The site on PptA, a phenylpyruvate tautomerase of the 4-oxalocrotonate tautomerase family from Ilumatobacter fluminis, poses a problem of mixed chemistry. A few valines lie on a largely helical surface crowded with acidic side chains and an arginine, so a binder meets nonpolar carbon and hydrated charges side by side. The binder here is a nanobody. The structures are all computed, and each verdict on binding is a prediction from the modelled interface, with nothing measured.

Target sequence: MPIANCFVRSDIGPIDVDRVVEVWSVVSGVADEEMTVNVVRGEQGGKRYAATASLTLPSLWSGDDVERLATGLSQALADATGAAADSILVITTLIPSGSVVEAGHLVHW

Starting nanobody: EVQLVESGGGTVQPGGSLRLSCEVSGTEGKFFPGGWDRQAPGKQRELVATIGSKGRAKYADSVKGRFAISRDKDKNTVYLEMNNLKPEDTAVYYCDVLTYDAEEGELENSWGQGTQVTVSS

Modelled complex:
């Protein structure tokens, strides 16, 4: 259940979201069926990035998996935007058991 | 090392058809989908078509309805079928793939040497 919410600066061209998922899956080693990538394009103020992403993960993921998922998402966004790697920001949040409702049910792990 | 060999180019009359092939080797289980770019003399390289690992194809507006990209996973080959060719399609066509080296943590684009397509009357 990796969830990536991505904000891409509006002057970047259209994003191939299917390519983002494919690259992310290969680089992280996590099946693409388990991933969701949302992309919104818009305006930024302050420090500028080609893309920023909030990566939400259940706390059950290993430290190695978390690292691969976060760095892999950064690489996938750099590929999709054509931007330099230093203009991509990924922030990861681990959420505790009992903080997810899926298919109408509270999820525990 | 990833290697790409394009073939199938040639000279045809306007309205003719060609099928380009790109054989990909050296991917060792980390094989990404590829695409075709082209570059005409004195012009910038432009994307022609891409195909994802699950078969989703995308095309430049200038070739939609005339070109079809496909892949054969068993033969590690990407194809570009070009129909109703026009003089403006004259270019060197390059195949490309994206690969990932897990040991080095590197994502890499690889390109072939290109195959010439000439459409003349």
């Amino acid at each position: 259940m990796p969830i990536a919410n991505c904000f891409v600066r509006s002057d970047i061209g259209p994003i191939d979201v299917d390519r983002v998922v494919e690259v992310w899956s290969v680089v992280s080693g996590v099946a693409d069926e388990e991933m969701t990538v949302n992309v919104v394009r818009g305006e930024q103020g302050g420090k500028r990035y080609a893309a920023t992403a909030s990566l939400t993960l259940p706390s059950l993921w290993s430290g190695d998996d978390v690292e691969r998922l976060a760095t892999g998402l950064s690489q996938a966004l750099a590929d999709a935007t054509g931007a330099a790697a230093d203009s991509i920001l990924v922030i990861t949040t681990l959420i505790p058991s009992g903080s997810v409702v899926e298919a109408g049910h509270l999820v525990h792990w | 090392e990833v290697q790409l060999v394009e073939s199938g180019g040639g000279t045809v009359q306007p309205g003719g058809s060609l099928r380009l092939s790109c054989e990909v080797s050296g991917t060792e289980g980390k094989f990404f989908p590829g695409g075709w770019d082209r570059q005409a003399p004195g012009k910038q390289r432009e994307l022609v078509a891409t195909i994802g690992s699950k078969g989703r194809a995308k095309y430049a507006d200038s070739v939609k309805g005339r070109f079809a990209i496909s892949r054969d996973k068993d033969k590690n080959t990407v194809y570009l079928e070009m129909n109703n060719l026009k003089p403006e399609d004259t270019a060197v066509y390059y195949c490309d793939v994206l690969t990932y080296d897990a040991e080095e943590g590197e994502l890499e684009n690889s390109w072939g040497q290109g195959t010439q397509v000439t459409v003349s009357s």

Numbering runs sequentially along each chain and follows no antibody scheme. At the start, the binder's F32 in CDR1 and Y100 and L107 in CDR3 cover the target's V23, V26 and V27. In CDR2, S53 hydrogen-bonds to the target's E22, while K54, R56 and K58 pair with its D32, D18 and D16, respectively. Each round is compared with the reference, meaning the best design so far.

Round 1 makes two substitutions in CDR2, G52F and S53R. Honestly, the double mutant looks like an improvement in predicted binding. G52 only grazes the target's E22, whereas the new phenyl ring lies against D18, R19 and E22. R53 keeps the backbone hydrogen bond to E22, forms a salt bridge with it, packs against E22 and V26, and hydrogen-bonds to S25. Both side chains plausibly help by filling space along the helix, though this round cannot divide the credit. The pair is carried forward as the new reference.

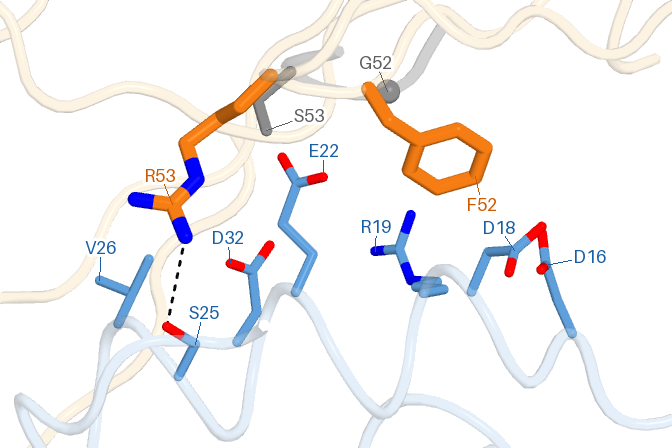
G52F and S53R near the target's D18, R19, E22, S25 and V26, with old side chains in gray, new ones in orange and target residues in blue. Here and below, any dashes link polar atoms that lie close in one sampled model; a bond that most other predictions lack is treated as absent in the text.

Round 2 tests P33I in CDR1, and the variant is predicted to bind much more strongly than the reference. Proline rests on the target's R19 alone, while isoleucine reaches both R19 and E22. These charged residues have stems of nonpolar carbon that a branched aliphatic group can cover. That may explain the gain, as may releasing the loop from proline's backbone constraint. I33 joins the reference.

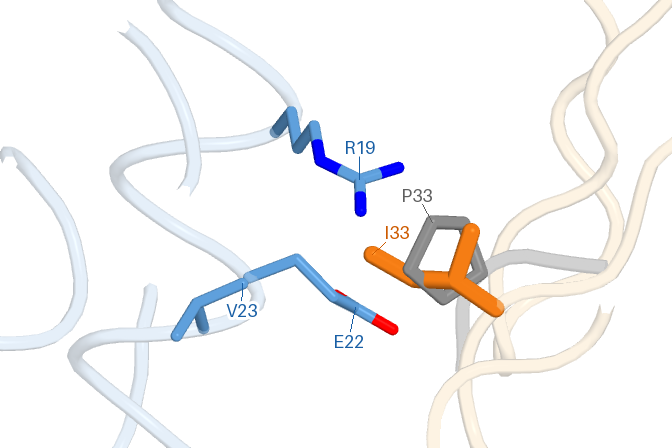
P33I beside the target's R19, E22 and V23.

In round 3, Y100V within CDR3 strongly disfavors binding in the model. The tyrosine ring covers the target's V26 and V27, but valine just brushes V26. The backbone hydrogen bond from the binder's G105 to the target's Q75 also disappears, although K58 gains packing on D18. Valine is hydrophobic but appears too short to do the ring's job, so Y100 stays.

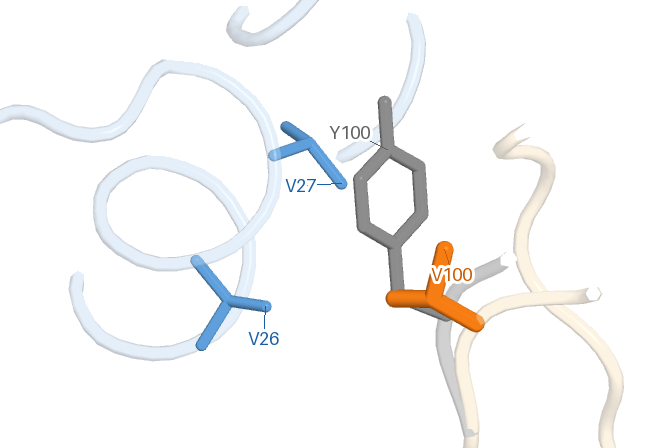
Y100V with the target's V26 and V27.

Round 4 combines F32V with I33P in CDR1. As a result, predicted affinity falls steeply, and the model finds no reliable placement for the binder. In the reference, F32 lies on the target's E22, V23 and V26, and I33 on R19 and E22. Shrinking one and returning the other to proline could undermine the loop's hold on the helix, but there are no dependable new contacts to inspect. Neither substitution is kept.

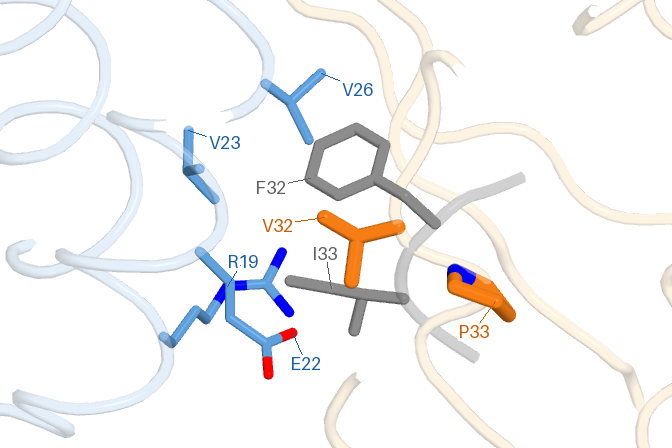
F32V and I33P with the target's R19, E22, V23 and V26.

Round 5 brings L98N and Y100N into CDR3. With these in place, the target is predicted to be engaged far worse than by the reference. L98 normally sits at the fringe of the target's R19, V23 and D79, and Y100 covers V26 and V27. The variant has no convincing bound arrangement. Two small amides are probably poor replacements for nonpolar surface near the valines, though their effects cannot be separated here, and both are dropped.

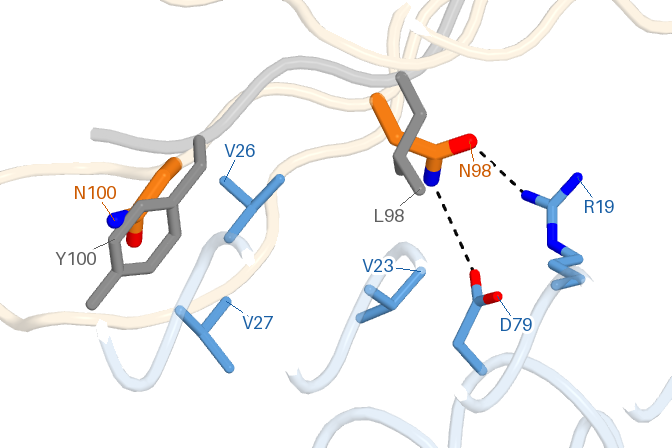
L98N and Y100N with the target's R19, V23, V26, V27 and D79.

With R53D in CDR2 and Y100F in CDR3, the binder of round 6 is expected to grip the target worse. Phenylalanine preserves the packing on the target's V26 and V27. Aspartate retains only the backbone hydrogen bond to E22, giving up arginine's salt bridge, packing and bond to S25, and it brings a negative charge near E22. The contacts point toward position 53, but a cost from losing the tyrosine hydroxyl cannot be excluded. The reference stands.

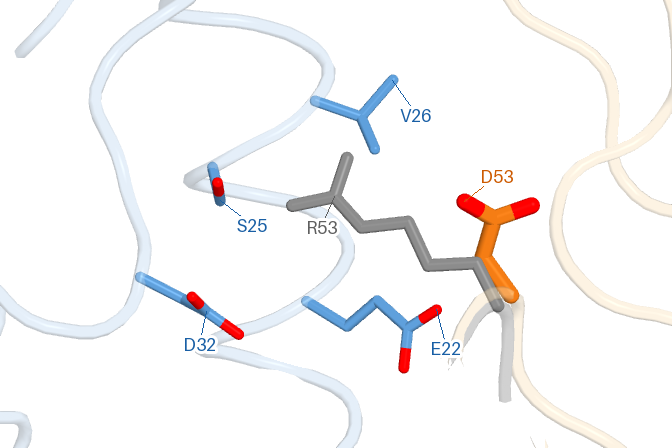
R53D with the target's E22, S25, V26 and D32.

Round 7 takes F32V alone, and honestly, this CDR1 mutant looks like a wash for predicted binding. Valine still meets the target's E22, V23 and V26, as the ring does. Elsewhere, the binder's F52 loses contact with R19 and L107 with V27, while K58 gains packing on D18. An aromatic ring thus seems optional at position 32, which suggests that the loss in round 4 comes from I33P or from the combination. The reference keeps F32.

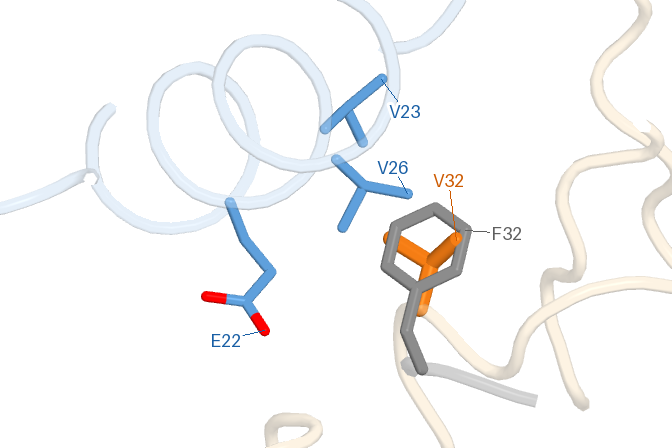
F32V with the target's E22, V23 and V26.

Round 8 assesses Y100W with L107Y, both in CDR3, and the variant is predicted to bind far less strongly than the reference. Tryptophan still covers the target's V26 and V27. Leucine at 107 contacts V23, V27 and Q75, whereas tyrosine leaves both valines to lie against Q75 and D79 and hydrogen-bond to the Q75 backbone. The new bond may be poor payment for the lost nonpolar packing, though tryptophan's bulk could also contribute. Both are discarded.

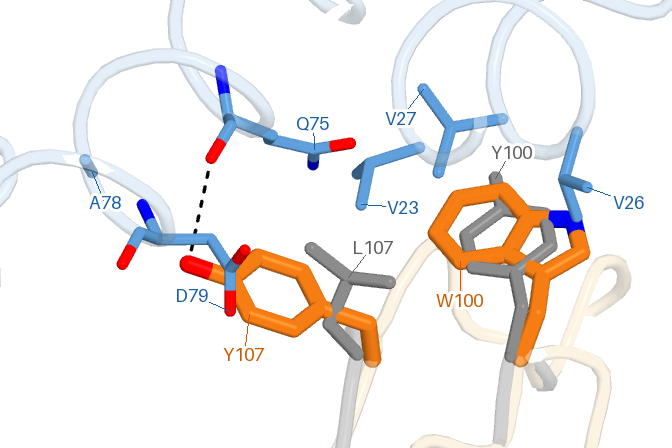
Y100W and L107Y with the target's V23, V26, V27, Q75 and D79.

In round 9, L107K in CDR3 weighs heavily against predicted binding. Like the tyrosine before it, lysine lies along the target's Q75 and D79 and abandons the V23 and V27 that leucine covers. It forms no salt bridge with D79 in the model. This single substitution supports the inference that position 107 matters for its hydrophobic contact with the valines, and L107 is retained.

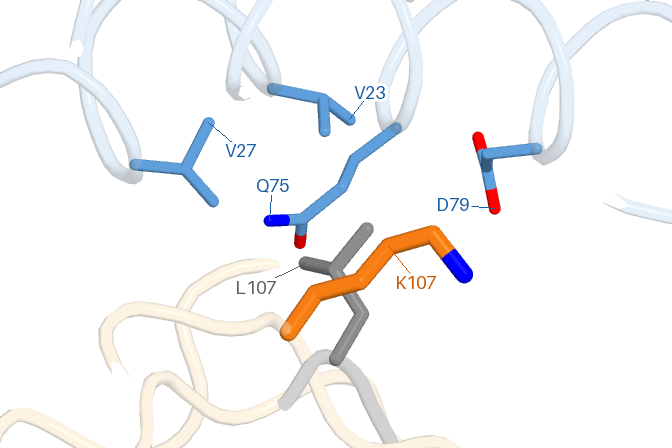
L107K with the target's V23, V27, Q75 and D79.

Round 10 introduces G105H in CDR3, and predicted affinity holds. Glycine and histidine make the same backbone hydrogen bond to the target's Q75, and the imidazole adds no contact. A main-chain bond can survive a change of side chain provided the loop keeps its shape, which seems to happen here. With nothing gained, G105 remains.

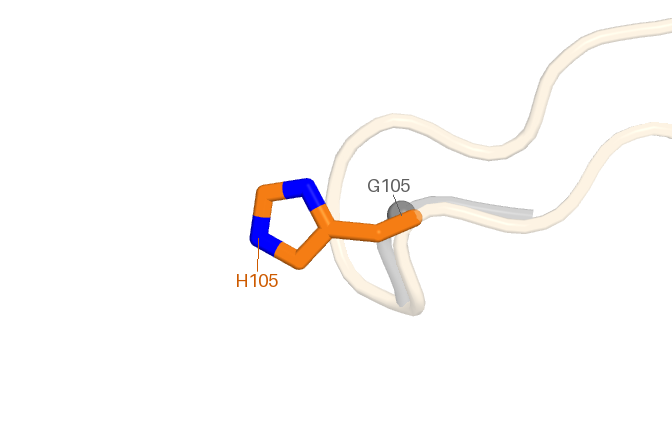
G105H, with no target residue close enough to be drawn.

Round 11 tries L98I in CDR3. With it in place, the modelled binder engages the target worse than the reference does. Leucine only skims the target's R19, V23 and D79, while isoleucine settles against R19. However, three other binder contacts go: I33 with R19, the G105 backbone with Q75, and L107 with V27. K58 gains packing on D18. Branching closer to the backbone may disturb the neighboring loops, costing more than the local contact earns. L98 stays.

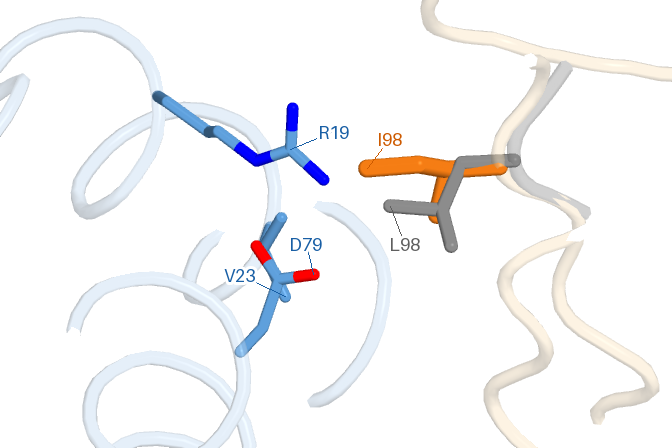
L98I with the target's R19, V23 and D79.

With Y100N alone in CDR3, the binder of round 12 is predicted to grip the target far worse. Asparagine makes only glancing contact with the target's V26 and V27, where tyrosine packs against both. This substitution could therefore account for much of the loss in round 5. Since nonpolar valine and polar asparagine both fare badly, the likely requirement is reach and a broad face. Y100 is kept.

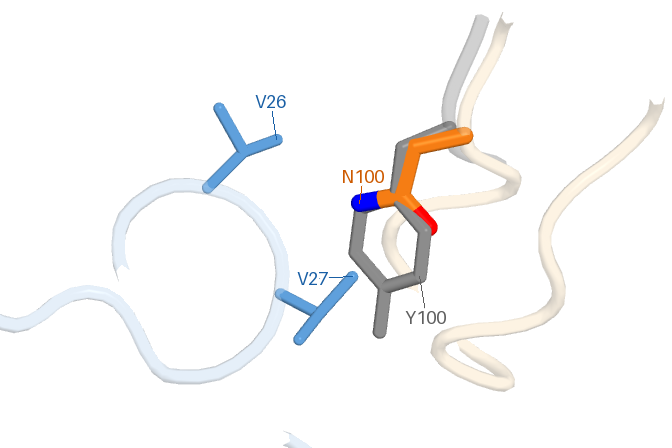
Y100N with the target's V26 and V27.

Round 13 pairs I33R in CDR1 with Y100I in CDR3. Honestly, this mutant looks like a long step backward in predicted binding, and the model cannot seat it with any confidence. The substitutions remove the isoleucine that lies on the target's R19 and E22 and the ring that covers V26 and V27. Arginine might be repelled by R19, and isoleucine might lack reach at 100, but neither idea is tested separately. The reference is unchanged.

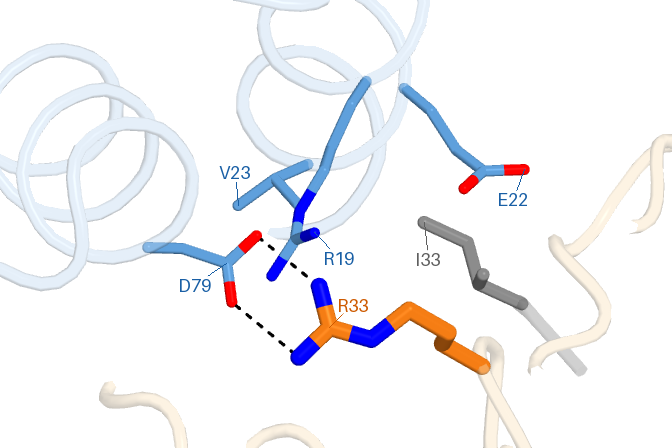
I33R with the target's R19, E22, V23 and D79.

Round 14 examines R53G in CDR2, and the variant is expected to bind less strongly than the reference. Glycine keeps the backbone hydrogen bond to the target's E22 but loses the salt bridge, the packing on E22 and V26, and the bond to S25. Arginine's side chain therefore appears valuable in itself, and round 6 need not be explained by charge repulsion. R53 stays.

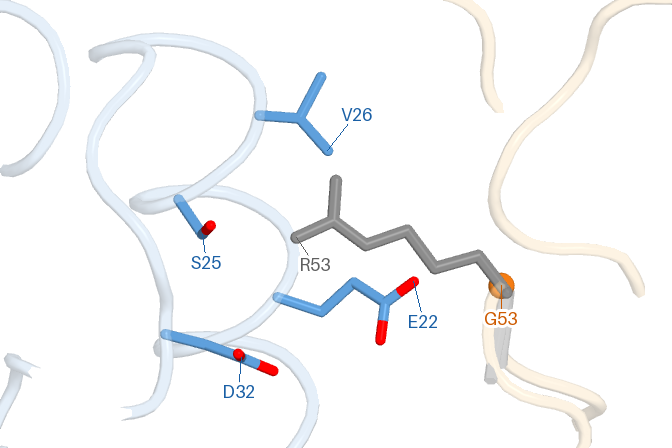
R53G with the target's E22, S25, V26 and D32.

In round 15, G105Q within CDR3 has a neutral influence on predicted binding. Glutamine preserves glycine's backbone hydrogen bond to the target's Q75 and adds nothing further. Together with histidine, it suggests that a side chain here has little to do with the target. The substitution is not adopted.

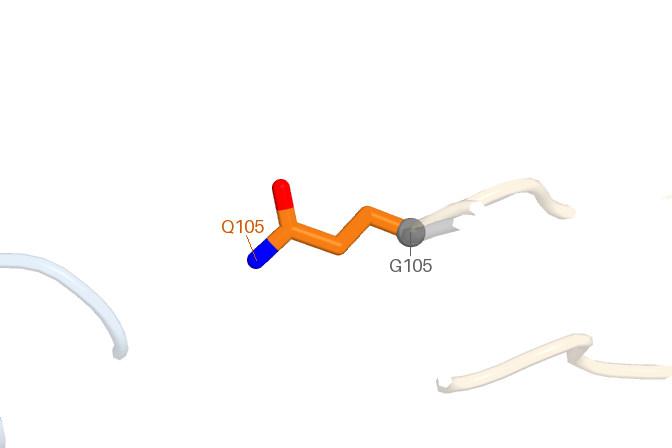
G105Q, with no target residue near enough to be shown.

Round 16 makes N109Q in CDR3, and as a result predicted affinity increases. Asparagine has no lasting contact with the target, whereas glutamine hydrogen-bonds to its R19. The extra methylene presumably brings the amide within reach of the guanidinium group. The binder's K58 also gains packing on D18, but that contact has appeared in neutral and losing variants, so the bond to R19 is the likelier explanation. Q109 enters the reference.

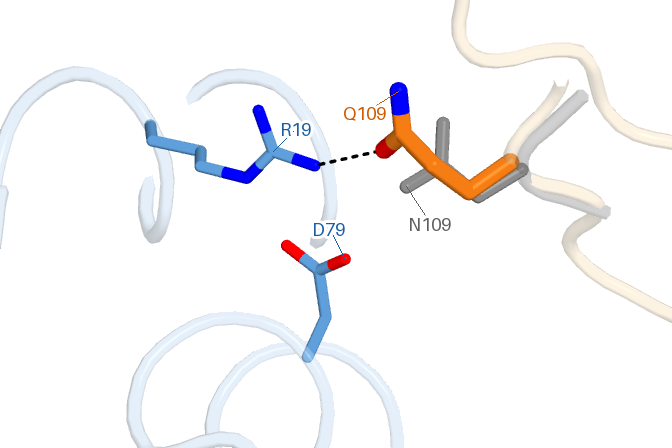
N109Q with the target's R19 and D79.

Round 17 places F32H in CDR1. With this substitution, the target is predicted to be engaged far worse than by the reference. Phenylalanine contacts the target's E22, V23 and V26, but histidine keeps only V26. The binder's R53 also loses its salt bridge and packing with E22 and its hydrogen bond to S25. Given that valine is tolerated, the trouble is probably histidine's polarity more than its size, with the disturbance spreading into CDR2. F32 is retained.

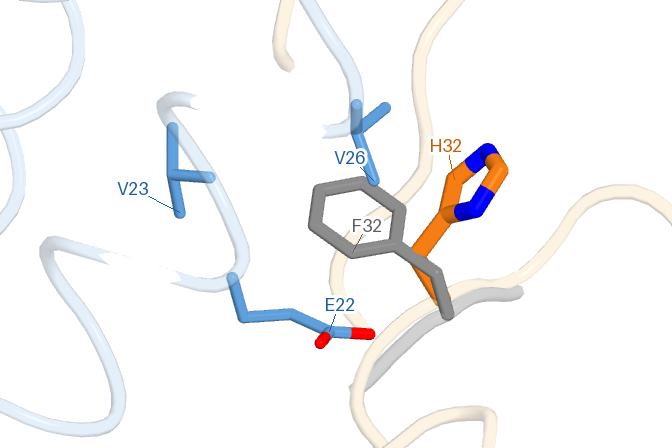
F32H with the target's E22, V23 and V26.

The best design overall is the one from round 16, carrying P33I, G52F, S53R and N109Q. It is predicted to bind far better than the starting nanobody, and its modelled interface is moderately confident.

Final nanobody: EVQLVESGGGTVQPGGSLRLSCEVSGTEGKFFIGGWDRQAPGKQRELVATIFRKGRAKYADSVKGRFAISRDKDKNTVYLEMNNLKPEDTAVYYCDVLTYDAEEGELEQSWGQGTQVTVSS

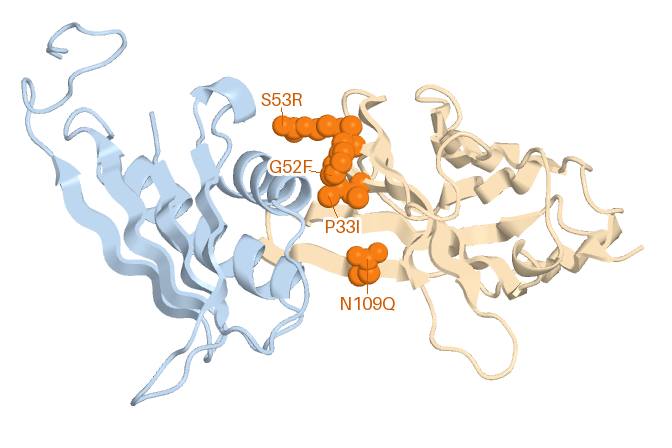
The whole final complex, with the target in pale blue, the binder in pale orange and the side chains that differ from the start as orange spheres.

The predictions favor a binder that covers the target's V23, V26 and V27 with nonpolar surface. That means a broad ring at binder position 100, where tyrosine is the best-supported choice, leucine at 107, and a hydrophobic residue at 32, either phenylalanine or valine. Beside this patch, isoleucine at 33 packs on the target's E22, and phenylalanine at 52, tested only together with R53, lies across D18, R19 and E22.

Around that core, the predictions favor long polar side chains: arginine at binder position 53 for the target's E22 and S25, and glutamine at 109 for R19. The binder's K54, R56 and K58 pair with the acidic D32, E33, D18 and D16, although their importance is untested. Position 105 reaches the target's Q75 through its backbone and tolerates glycine, histidine or glutamine. The changes to avoid, on these predictions, are small side chains at 100, histidine at 32, proline at 33, loss of the arginine at 53, isoleucine at 98, and anything at 107 that leaves the valines for the polar edge.